# Mutating a minibinder against a VRR-NUC domain protein

The surface this binder covers is a largely hydrophobic stretch of β-strands, bordered by loops and a helix that both carry arginines. It belongs to a VRR-NUC domain-containing protein from *Negativicoccus succinicivorans*. Every structure and binding outcome here comes from computation, and none from experiment.

Target: MIDERDVERYLIKECEKRGWLCWKFVSPGRRGVPDRIVIRPGAVAFVEVKRKGGRVSPLQLRRIDELTRRGVAARVVKTKGDIDEMIREWESRDEV

Starting binder: SKEEEFKALLKYIKSGLPLEYRVALARLAIKIAKSDWNSKKMKEYVKEAKKLMKEAKKELKKEEKKQ

Predicted complex (target, then binder):
Amino acid sequence: MIDERDVERYLIKECEKRGWLCWKFVSPGRRGVPDRIVIRPGAVAFVEVKRKGGRVSPLQLRRIDELTRRGVAARVVKTKGDIDEMIREWESRDEV
Amino acid sequence: SKEEEFKALLKYIKSGLPLEYRVALARLAIKIAKSDWNSKKMKEYVKEAKKLMKEAKKELKKEEKKQ
């Protein structure tokens, strides 16, 4: 069984392979913010990391909506496969 | 490039995100810019990001006191 820390470590490792920053995101006084911020040339995305089968709370969903409504990418990933798919999308967009 | 990363963060700081996001993003932008401090352009970016962070922190403290 893969826990949340395993999913998070995979995200960090895959970003490192590509030279992308993957930093823990902390917002003072605002609960439920996404766990990670990924920064790559020309783009920023917030990533909420959950274990497989993990539930995204209503507060976490609200935080994601706050970002996406303002055009800021925010995603939920629960598995290594989710991360692979997300990165594939990002790399496809970077080629435009 | 680090300039493109910095500008991406700066864009979101100015986009009207809640003050807490702006403080956090400004701190990250400063961190990126300081990795290339010997550039005149990056020095100006650090100055701008510090100003935005200070303004957001001031507004955040003001809101917290009202609560």

The 67-residue binder meets the target through its first two helices and the loop between them. Each mutant is built on and compared with the reference, the best design so far.

## Y21F

Problem: I only have budget for mutations that improve predicted binding. Does Y21F qualify?

Solution: It doesn't; predicted binding falls. Binder Tyr21, in helix 2, rests against target Phe25, Arg30, Val33 and Leu67. Phenylalanine keeps the ring, yet the mutant cannot be placed reliably, suggesting that the hydroxyl matters.

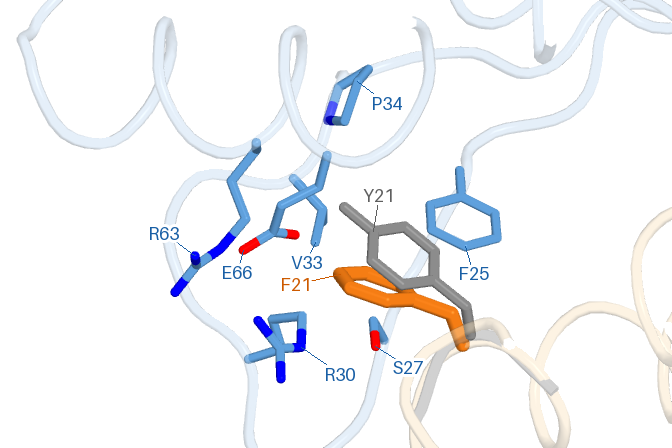
Y21F overlaid on the reference pose, with the old side chain gray, the new one orange, and target residues, including Phe25, Arg30 and Glu66, blue. Dashes in these pictures mark polar contacts in a single prediction; a bond that most other predictions lack is treated as absent in the text.

## S35M

Problem: Could S35M weaken the interaction?

Solution: Unlikely; it is predicted to strengthen it. Ser35, in binder helix 2, has no lasting target contact, whereas methionine reaches target Trp23, probably burying more hydrophobic surface. Binder Glu4 also gains a backbone hydrogen bond to target Gly42. S35M joins the reference.

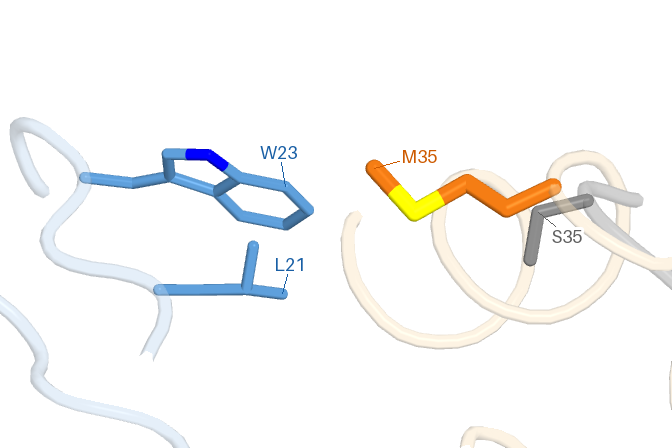
S35M near target Leu21 and Trp23.

## A8M

Problem: Weaker or stronger: the binder with A8M?

Solution: Much weaker, by prediction. Ala8, in binder helix 1, sits against target Gly42 and Ala43. With methionine, no dependable pose emerges; the space is probably too tight for a long side chain.

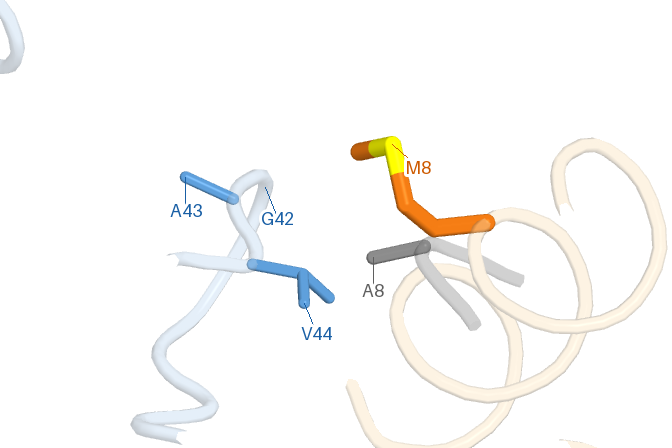
A8M near target Gly42, Ala43 and Val44.

## L28R

Problem: Is L28R deleterious to binding?

Solution: Yes, the prediction is strongly deleterious. Leu28, in binder helix 2, nestles among target Trp23, Phe25 and Ile37. Arginine leaves the pose uncertain, plausibly because burying a charge among nonpolar groups is costly.

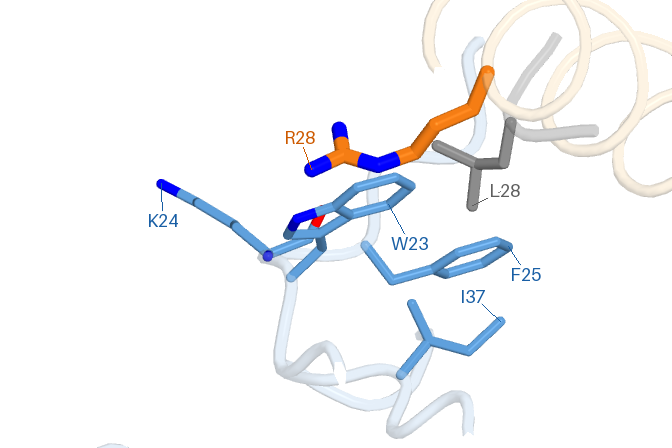
L28R overlaid on the reference pose, near target Trp23, Phe25 and Ile37.

## L17R

Problem: Does L17R undermine what the reference does well?

Solution: Yes, predicted binding drops sharply. Leu17, in the binder's loop, touches target Leu67, Arg70 and Val72. The mutant finds no convincing placement, perhaps because arginine spoils hydrophobic packing and repels Arg70.

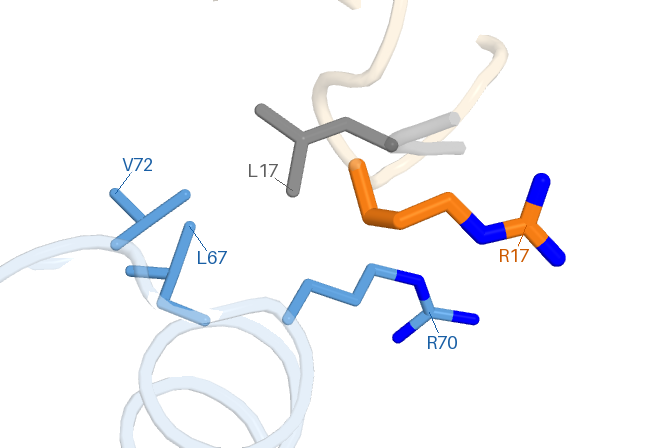
L17R overlaid on the reference pose, near target Leu67, Arg70 and Val72.

## K31L

Problem: Does K31L merit a place in a budget reserved for improvements?

Solution: No; predicted binding falls steeply. Lys31, in binder helix 2, lies against target Trp23, and leucine gives no trustworthy pose. Lysine's long chain and charged tip may suit the aromatic ring better than a shorter, branched group.

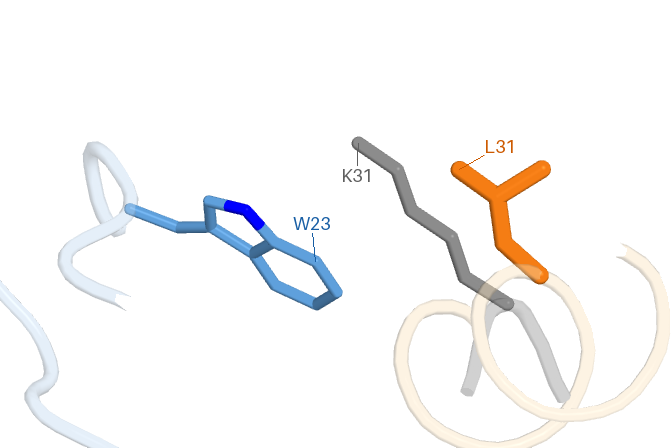
K31L overlaid on the reference pose, near target Trp23.

## E4D

Problem: Could E4D weaken the interaction?

Solution: Yes, it is predicted to. Glu4, in binder helix 1, touches target Pro41 and makes the backbone hydrogen bond to Gly42. With aspartate the pose is uncertain. This shorter residue favors helices less and may reach Pro41 poorly.

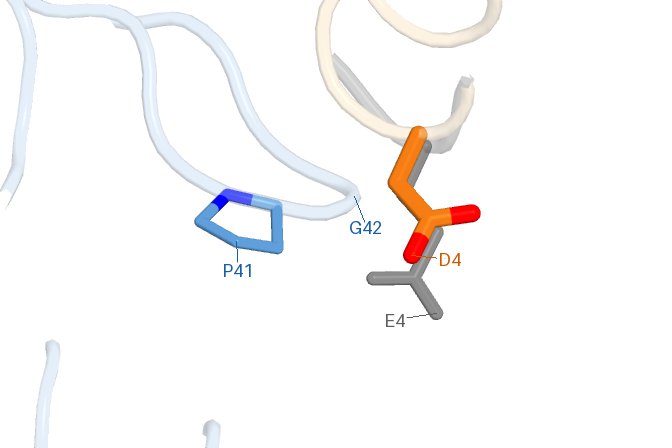
E4D near target Pro41 and Gly42.

## G16D

Problem: Weaker or stronger: the binder with G16D?

Solution: Much stronger, by prediction. Gly16, in the binder's loop, hydrogen-bonds to target Arg70 through its backbone. Aspartate preserves that bond and adds packing and a salt bridge with the same arginine, which likely explains the gain. G16D joins S35M in the reference.

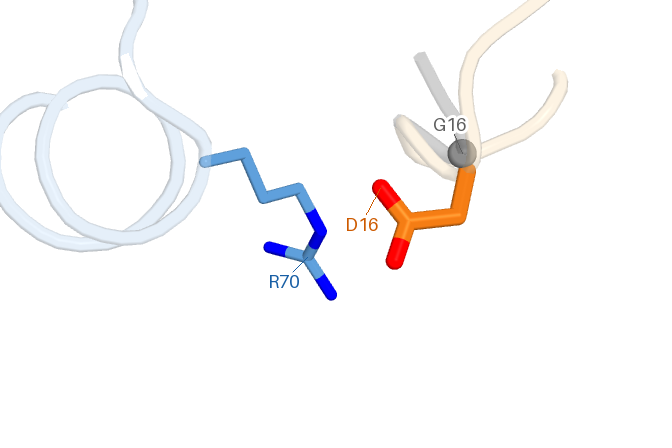
G16D near target Arg70.

## L17R alongside Asp16

Problem: Is L17R deleterious in this new background?

Solution: Yes, predicted binding drops greatly. Binder Leu17 now contacts target Arg70 and Val72, and arginine again prevents a reliable placement. The neighboring acid apparently cannot compensate for putting a charge here.

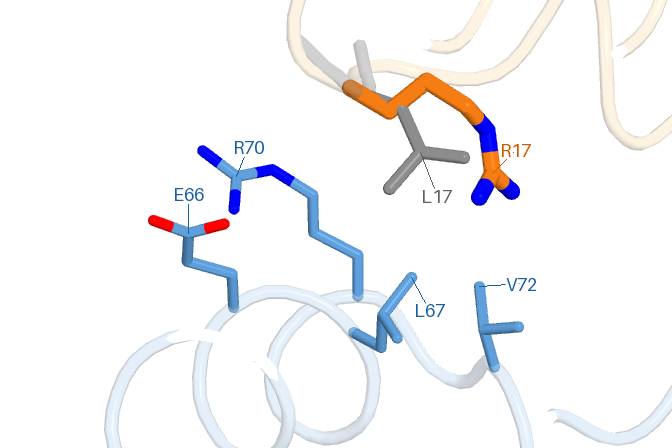
L17R overlaid on the reference pose, near target Leu67, Arg70 and Val72.

## A8R

Problem: Does A8R undermine the reference's hold on the target?

Solution: Yes, severely in the prediction. Arginine retains binder Ala8's contacts with target Gly42 and Ala43, reaches Val44 and hydrogen-bonds to the Gly42 backbone. However, binder Glu4 loses its own bond to Gly42. As with methionine, bulk probably disturbs a close fit, despite the added contacts.

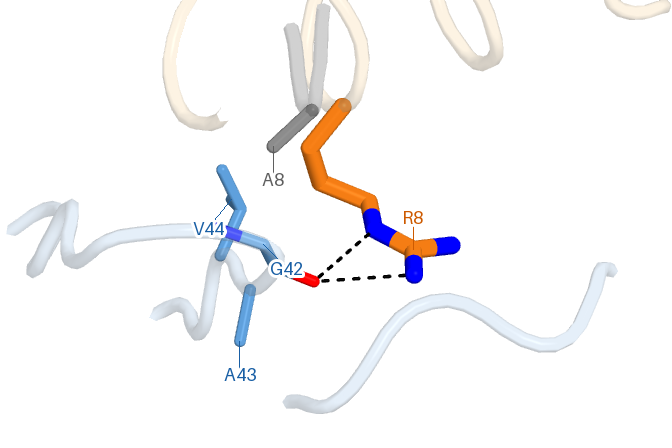
A8R near target Gly42, Ala43 and Val44.

## Y21R

Problem: If I can only afford improvements, does Y21R qualify?

Solution: It doesn't; predicted binding plunges. Besides its packing, binder Tyr21 now hydrogen-bonds to target Glu66. Arginine could in principle pair with that acid, but yields no credible pose. Together with Y21F, this suggests the site needs both ring and hydroxyl.

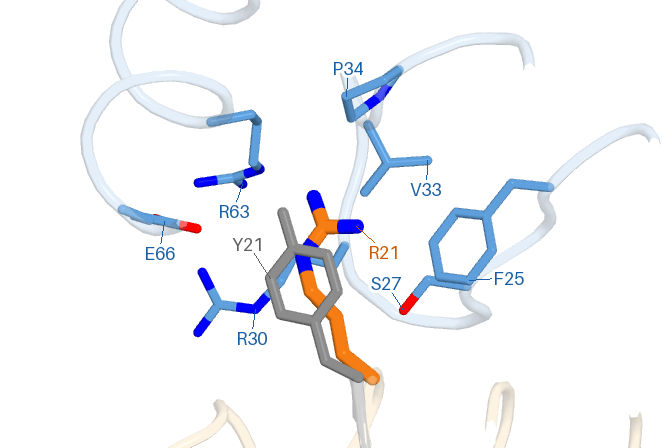
Y21R overlaid on the reference pose, near target Phe25, Arg30 and Glu66.

## E4K

Problem: Could E4K weaken the interaction?

Solution: Unlikely; modelled binding strengthens. Lysine keeps binder Glu4's contact with target Pro41 and its backbone bond to Gly42. Elsewhere, binder Glu20 and Val23 gain contact with target Pro28, and binder Met35 with target Leu21. The unchanged local contacts do not explain the improvement, though lysine, unlike aspartate, is long and helix-friendly. E4K joins the reference.

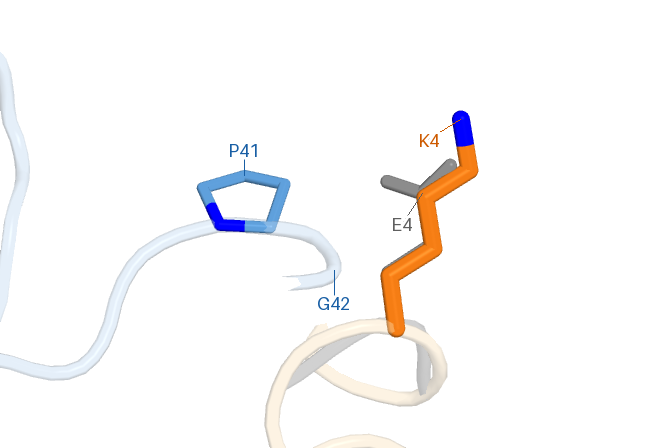
E4K near target Pro41 and Gly42.

## E63Q

Problem: Weaker or stronger: the binder with E63Q?

Solution: Neither; predicted binding stays similar. At position 63, in binder helix 3, neither glutamate nor glutamine keeps any target contact, so the charge seems unimportant. The reference stays.

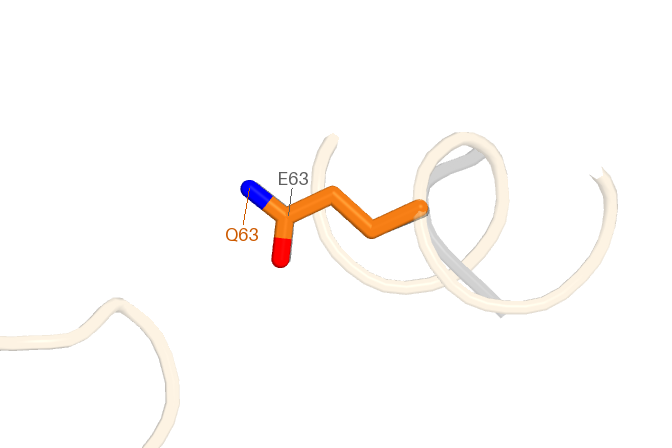
E63Q, with no target residue close enough to draw.

## Y12N

Problem: Is Y12N deleterious to binding?

Solution: Yes, predicted binding declines. Tyr12, in binder helix 1, covers target Val44 and Val72, while asparagine only grazes them and Gly71. Binder Lys14, Tyr21 and Leu25 gain contacts with target Val72, Glu66 and Phe46, respectively, and the Pro28 contacts disappear. The rearrangement apparently cannot replace the ring's packing.

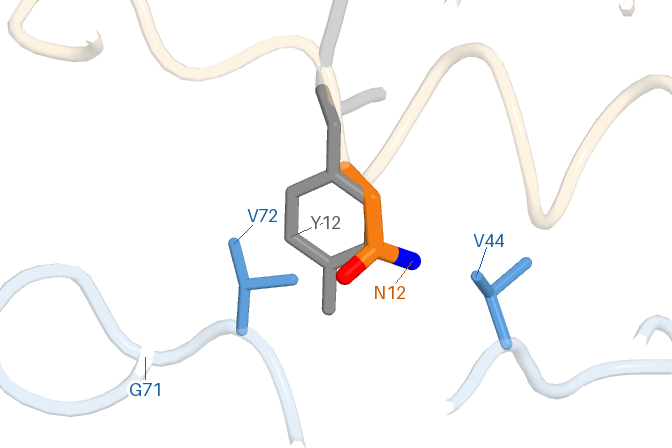
Y12N near target Val44, Gly71 and Val72.

## I32V

Problem: Does I32V undermine what the reference does well?

Solution: No, it is predicted to keep pace. Ile32, in binder helix 2, touches target Leu21, Trp23 and Ile39; the smaller valine retains only Trp23. Binder Met35 and Leu9 may cover the others adequately. The reference keeps isoleucine.

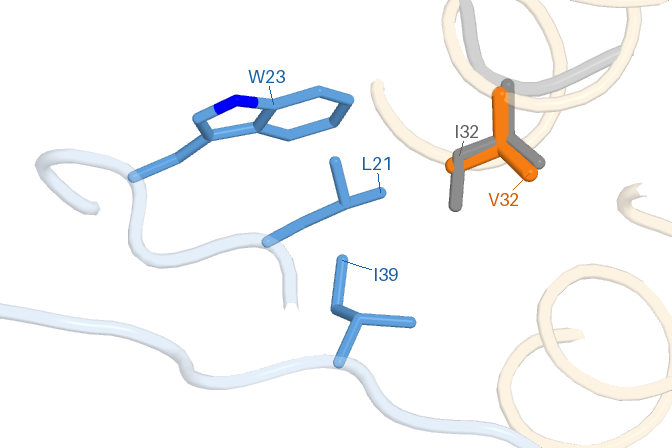
I32V near target Leu21, Trp23 and Ile39.

## V23I

Problem: With a budget only for improvements, does V23I qualify?

Solution: It doesn't; predicted binding is flat. Val23, in binder helix 2, touches target Pro28. Isoleucine loses that contact, as does binder Glu20, suggesting that packing on Pro28 is dispensable. The reference keeps valine.

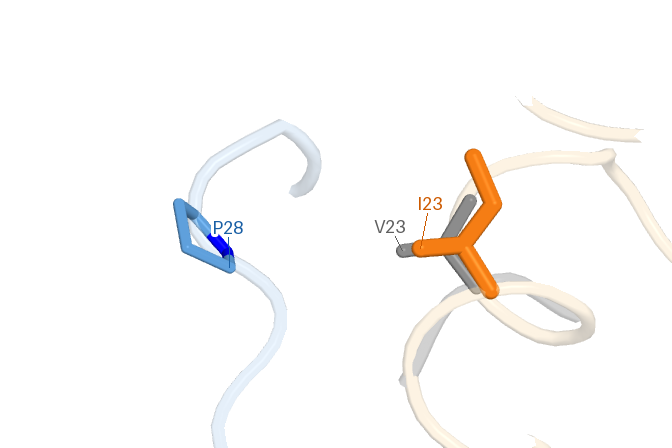
V23I near target Pro28.

## What this target wants

The best design combines S35M, G16D and E4K. It has a confidently modelled interface and is predicted to bind far better than the starting binder.

Final binder: SKEKEFKALLKYIKSDLPLEYRVALARLAIKIAKMDWNSKKMKEYVKEAKKLMKEAKKELKKEEKKQ

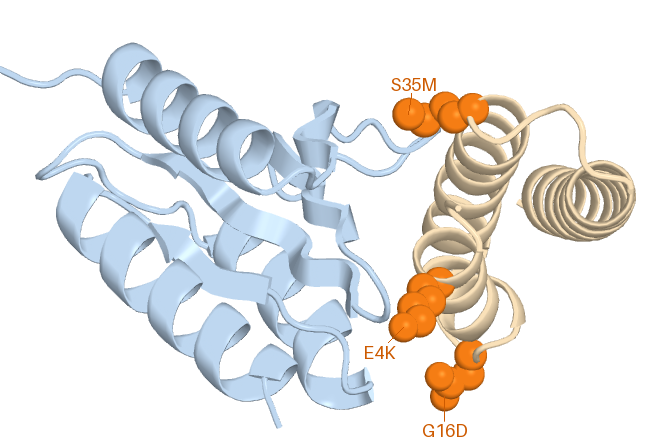
The final complex, with the target pale blue, the binder pale orange and the mutated side chains as orange spheres.

Over the target's strands, the predictions favor nonpolar packing from binder Leu28, Met35 and isoleucine or valine at 32, with Lys31 also lying against target Trp23. In binder helix 1, they favor lysine at 4, a small residue at 8 and tyrosine at 12. Toward the target's helix, they favor binder Asp16 paired with target Arg70, hydrophobic Leu17 beside it, and Tyr21 with its hydroxyl intact.

They disfavor bulk at binder position 8, arginine at 17, 21 or 28, and the shorter replacements tried at 4, 12 and 31. Conservative changes at binder positions 23 and 63 make little predicted difference.